The target is an Ig-like domain-containing protein from Thalassovita.

Target sequence: MDCECTNEENKLNTFLKCLVVGAVAALPTVSQAAKTKAPIEMHCKVKGAEPGDWISPDILVQWTPGSNNAKVYDLVIDHFFGEPIDAKVIRDDKKILSVDWVLRNIREPDGFTVDVFTYNLRFNKRTQKATFNARPNDFLNTFGGRGTCVEVSE

Starting nanobody, numbered sequentially along the chain: QVQLVESGGGSVQAGGSLRLSCAASGNTRSIKVAGWFRQAPGKEREGVAALLVAMGVAYYADSVKGRFTVSLDNAKNTVYLQMNSLKPEDTALYYCAARSKLDFDDLLDEKKFNYWGQGTQVTVSA

All structures and binding outcomes here are computed predictions, not measurements.

Problem: True or false: mutating the starting nanobody with M55L and L102I changes predicted binding very little.

Solution: False; predicted binding deteriorates sharply, and the starting design remains the incumbent. In CDR2, M55 lies against target L60, V61, K71, Y73 and P84, while L102 in CDR3 meets target Y73, L75 and D78. Both mutations preserve hydrophobicity but alter shape. The variant cannot be placed reliably, so contacts cannot show which is responsible.

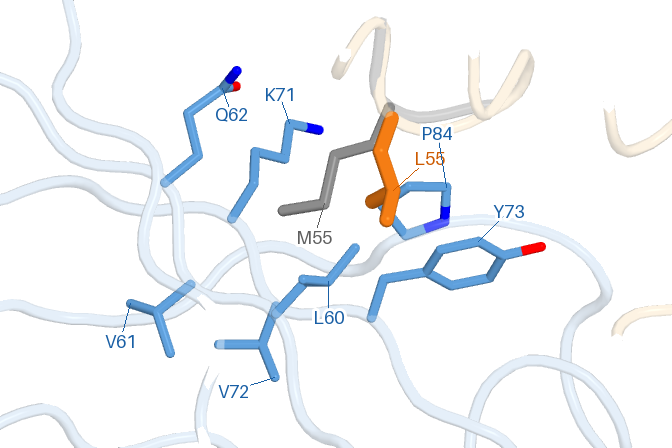
M55L, laid onto the earlier pose, with the old side chain gray, the new one orange and target residues including L60, Y73 and P84 blue. Dashes in these pictures mark polar contacts in a single prediction; some don't hold up in repeat predictions, and the text doesn't count them.

Problem: Would you keep or drop a variant with M55F and D103T?

Solution: Keep it; predicted binding improves, making this the incumbent. F55 retains methionine's partners and adds target Q62 and V72, suggesting that a broad ring suits this largely nonpolar patch. Binder K32 loses a hydrogen bond to the backbone of target G82. CDR3 position 103 has no steady contact before or after, but may still contribute.

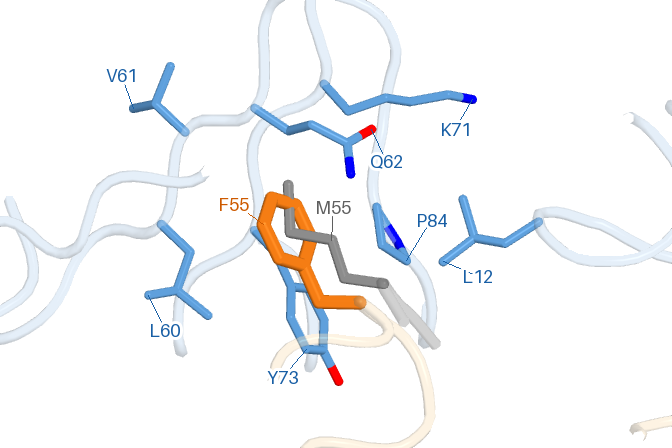
M55F beside target L60, Q62, Y73 and P84.

Problem: Could you tell me whether V57S, Y59H and D106E together gain or lose affinity against the incumbent?

Solution: Neither, by prediction, so the incumbent stays. The pose shifts, and in CDR2, S57 trades valine's packing on target E41 and V152 for a hydrogen bond to E41. H59 also bonds to E41, giving up tyrosine's contacts with target H43 and V152. E106 in CDR3 grazes the target's tail. Gains and losses may cancel.

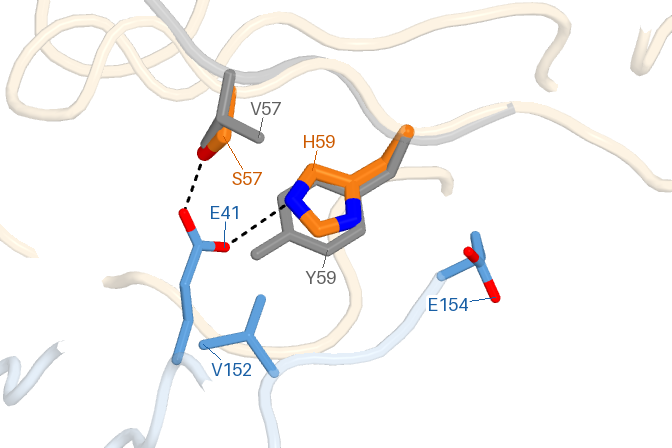
Y59H and V57S near target E41, V152 and E154, with the old binder laid onto the new pose.

Problem: True or false: K32S, F55I and Y59L leave predicted binding close to the incumbent's.

Solution: False; it falls steeply, and the variant is discarded. In CDR1, S32 cannot make lysine's salt bridge to target D78, and L59 loses tyrosine's hydrogen bond and packing. The binder adopts a different pose, with I55 against target D58, L60, Y73 and D74. Three anchors change at once, so none takes sole blame.

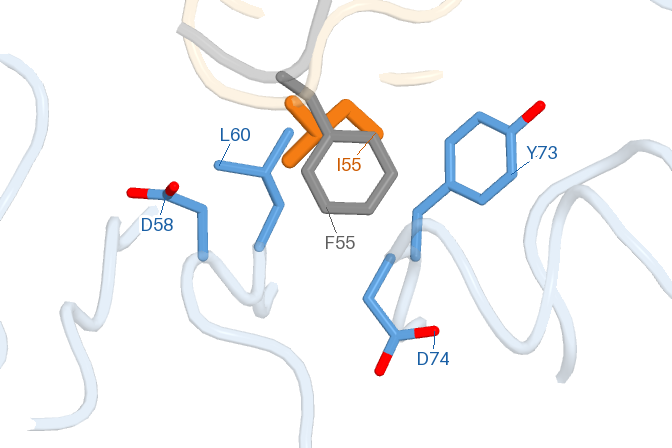
F55I near target D58, L60, Y73 and D74, with the old binder laid onto the new pose.

Problem: Would you keep or drop K32R, G56D and Y59S?

Solution: Drop them; predicted binding suffers. R32 preserves the salt bridge to target D78, but D56 brings a negative charge near target E41, and S59 no longer engages the target. Repulsion and lost packing plausibly outweigh a new salt bridge between binder D105 and target K45 in the shifted pose.

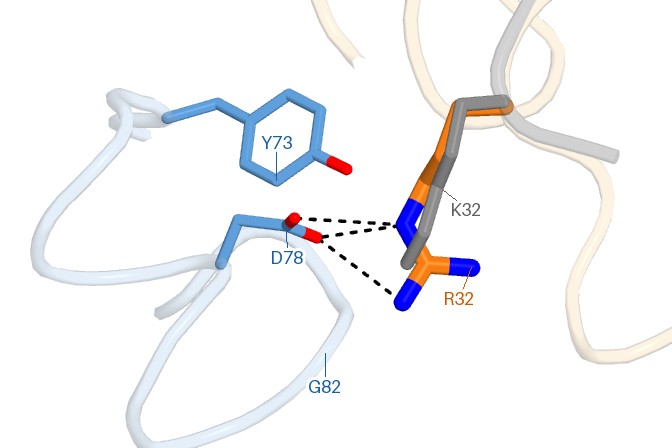
K32R beside target Y73, D78 and G82.

Problem: Does a variant with Y59H and K101N gain or lose affinity?

Solution: It loses predicted affinity and is set aside. The pose shifts, and H59 keeps none of tyrosine's contacts with target H43 and V152. CDR3 position 101 has no steady contact either way, so losing tyrosine is the more visible explanation.

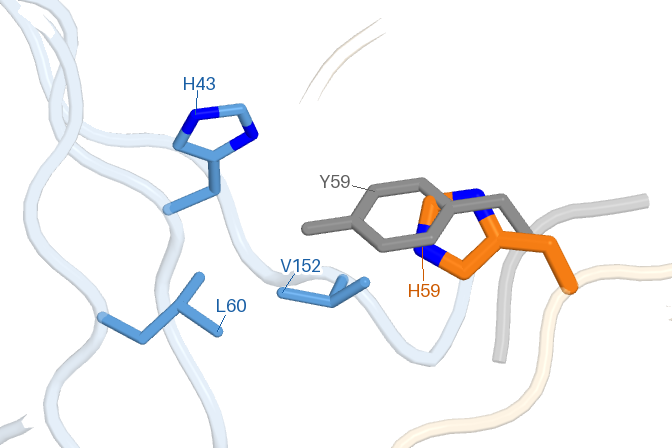
Y59H near target H43, L60 and V152.

Problem: True or false: V33I and D106E make little difference to predicted binding.

Solution: True, and the incumbent stands. Both mutations are conservative, and neither CDR1 position 33 nor CDR3 position 106 steadily touches the target before or after.

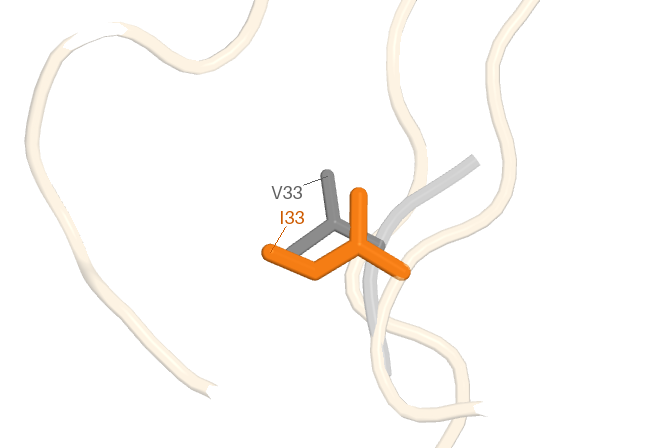
V33I, with no target residue close enough to draw.

Problem: Would you keep or drop V57S, K101N and D106E?

Solution: Keep them; predicted binding improves, and this becomes the incumbent. S57 replaces nonpolar contact with a hydrogen bond to target E41, a natural pairing for a carboxylate. In the shifted pose, binder Y59 leaves target H43 to bond with E41 too, and binder L52 settles against target L60. N101 makes no steady contact, and E106 only skims target S153 and E154. The earlier V57S variant merely tied, so retaining Y59, adding N101 or both may make the difference.

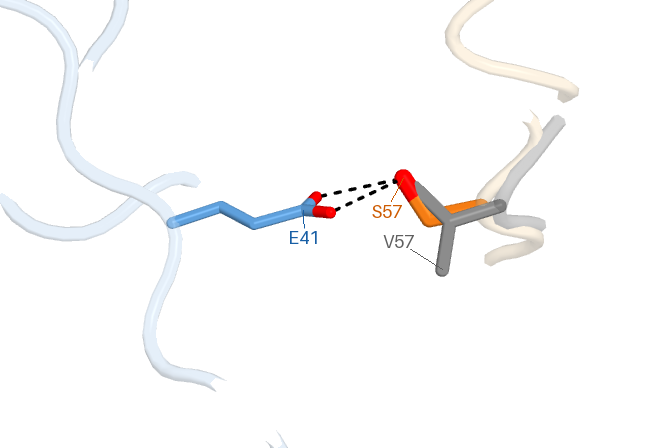
V57S beside target E41, with the old binder laid onto the new pose.

Problem: Please tell me whether R29E, F55S and Y59W gain or lose affinity.

Solution: They lose a great deal of predicted affinity and are rejected. No dependable pose emerges, so explanations are tentative. Serine removes the ring that covered target L60 and Y73, tryptophan lacks the hydroxyl suited to target E41, and E29 reverses a CDR1 charge near target D78.

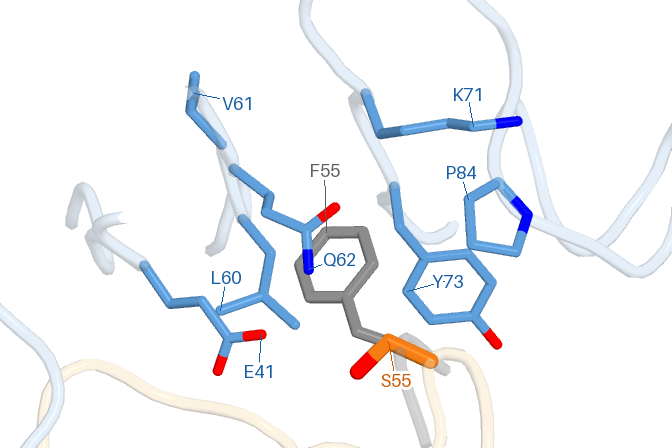
F55S laid onto the earlier pose, near target L60, Y73 and P84.

Problem: True or false: L52K and L102R hardly affect predicted binding.

Solution: False; it deteriorates greatly, and the incumbent holds. K52 in CDR2 leaves target L60 for a salt bridge with target E41, while R102 stays on target L75 and adds one with D78. However, binder Y59 loses its hold on target E41, V152 and S153. The new ion pairs probably cannot repay those losses and the cost of pulling charges out of water.

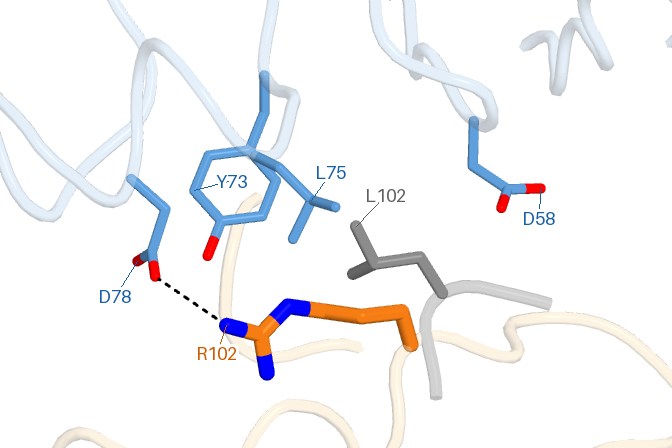
L102R among target D58, Y73, L75 and D78.

Problem: Would you keep or drop L52I and A54F?

Solution: Drop them; predicted binding weakens. I52 moves from target L60 to the polar E41. Nearby in CDR2, F54 retains alanine's contacts with target Y73 and P84 and adds E83, while binder F55 loses target V61. The new shapes may disturb the loop's fit.

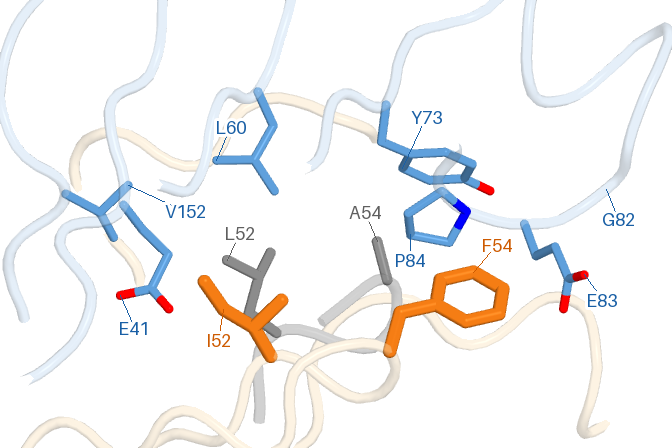
A54F and L52I near target E41, L60, Y73, E83 and P84.

Problem: Do A54K and F104N gain or lose affinity against the incumbent?

Solution: They lose heavily in predicted affinity and are not retained. Lysine brings length and charge where alanine sat against target Y73 and P84, and asparagine removes a CDR3 ring resting on target H43 and L60. Either could spoil the packing, but the pose is too uncertain to tell.

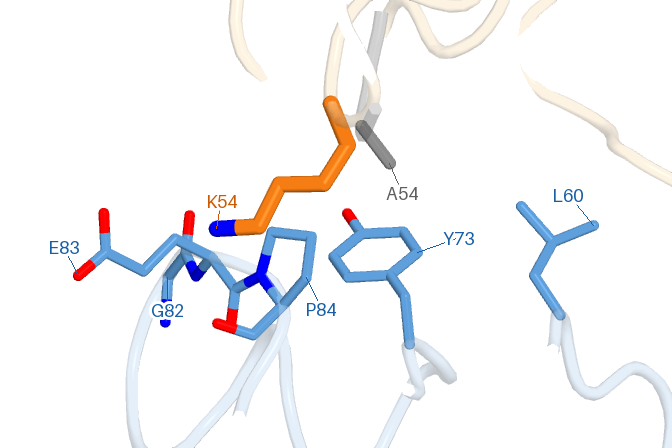
A54K laid onto the earlier pose, near target Y73, E83 and P84.

Problem: True or false: F55M and L107Q change predicted binding very little.

Solution: True, so the incumbent remains. M55 covers most of phenylalanine's patch and adds a backbone hydrogen bond with target Q62. In CDR3, Q107 gives up leucine's packing on target V152 and its backbone bond to S153. The shifted pose may compensate, as binder L102 reaches target D78 and binder F104 reaches target D58.

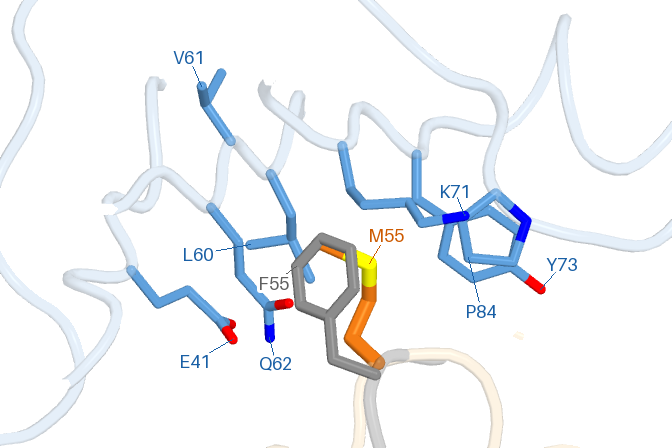
F55M among target L60, Q62, Y73 and P84.

Problem: Would you keep or drop K32H, Y59W and L107F?

Solution: Drop them; predicted binding suffers badly. Histidine, shorter and usually neutral, loses K32's salt bridge to target D78 and hydrogen bond to target Y73. W59 and F107 still touch target V152, but their respective bonds to target E41 and S153 disappear. Added bulk apparently cannot replace these polar links.

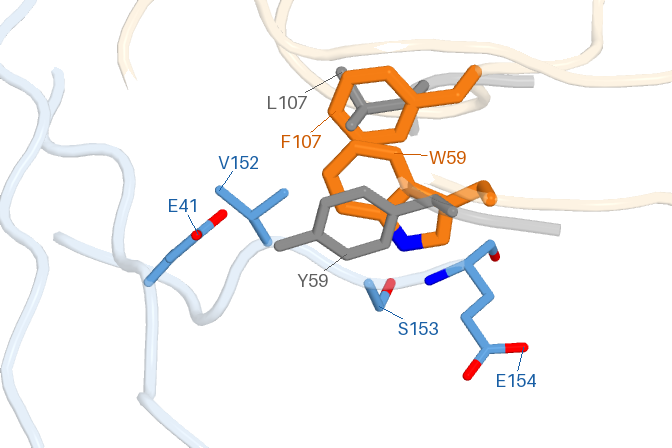
Y59W and L107F near target E41, V152, S153 and E154.

Problem: Could you say whether L52S, Y59H and L107W gain or lose affinity?

Solution: Predicted affinity drops sharply, and the incumbent stays. Serine offers target L60 little nonpolar surface, while the other mutations reshape both side chains resting on target V152. Without a trustworthy pose, their effects cannot be separated.

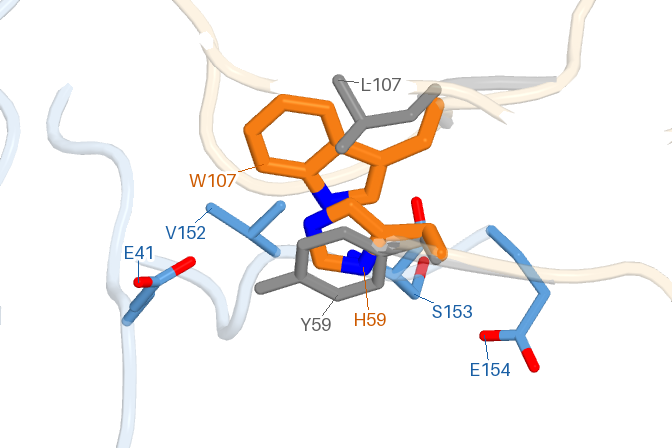
Y59H and L107W laid onto the earlier pose, near target E41, V152, S153 and E154.

Problem: True or false: A34G and S100D leave predicted binding nearly unchanged.

Solution: False; predicted binding improves, and this variant becomes the incumbent. Neither position 34 in CDR1 nor 100 in CDR3 steadily touches the target before or after, so contacts do not explain the gain. An effect on loop shape is possible.

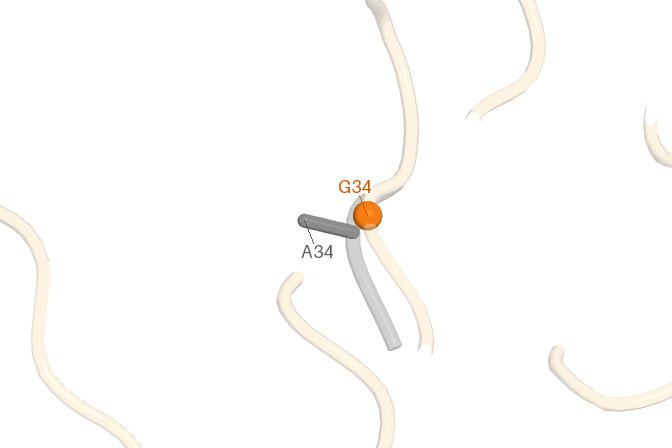
A34G, with no target residue within drawing range.

Problem: Would you keep or drop L52S, Y59R and L107N?

Solution: Drop them; predicted binding is far weaker. S52 loses target L60, R59 gives up the bond to target E41 and only brushes E154, and N107 releases the target's tail. In the shifted pose, a new salt bridge from binder K65 to target E154 seems insufficient compensation.

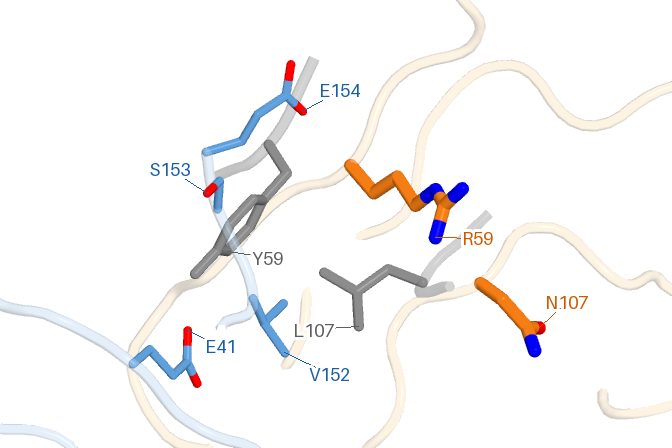
Y59R and L107N near target E41, V152, S153 and E154.

The best design overall carries A34G, M55F, V57S, S100D, K101N, D103T and D106E. It has a confidently modelled interface and is predicted to bind far better than the start.

Final sequence: QVQLVESGGGSVQAGGSLRLSCAASGNTRSIKVGGWFRQAPGKEREGVAALLVAFGSAYYADSVKGRFTVSLDNAKNTVYLQMNSLKPEDTALYYCAARDNLTFDELLDEKKFNYWGQGTQVTVSA

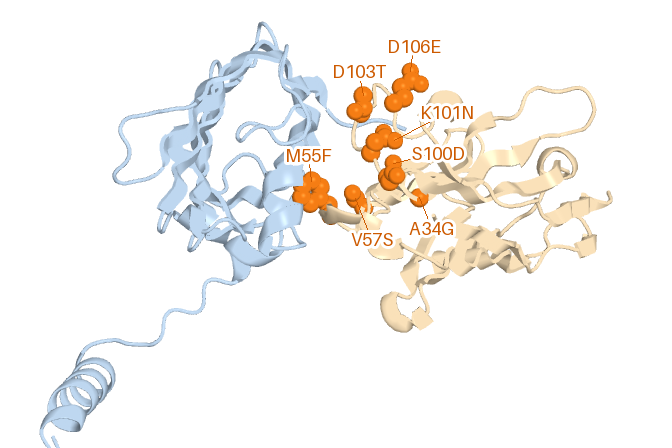
The final complex, with the target pale blue, the binder pale orange and side chains that differ from the start as orange spheres.

The predictions favor a nonpolar center ringed by polar links, though mutations always came in groups and individual roles are inferred. Binder position 55 suits phenylalanine or methionine over target L60, Y73 and P84, flanked by L52 and a small A54. Binder K32 supplies a positive charge for target D78, while the hydroxyls of S57 and Y59 serve target E41.

In the final CDR3, L102 rests on target Y73 and L75, and F104 on target H43 and V152. Binder T103 hydrogen-bonds to target D58, and binder D105 pairs with target K45. Binder Y59 and L107 hold the target's tail, although one variant tolerates Q107.

The predictions argue against small or branched aliphatic residues at binder position 55, replacing Y59, removing the charge at 32, placing an acid at 56, or trading the nonpolar residues at 52, 102 and 104 for polar ones, even when new salt bridges form.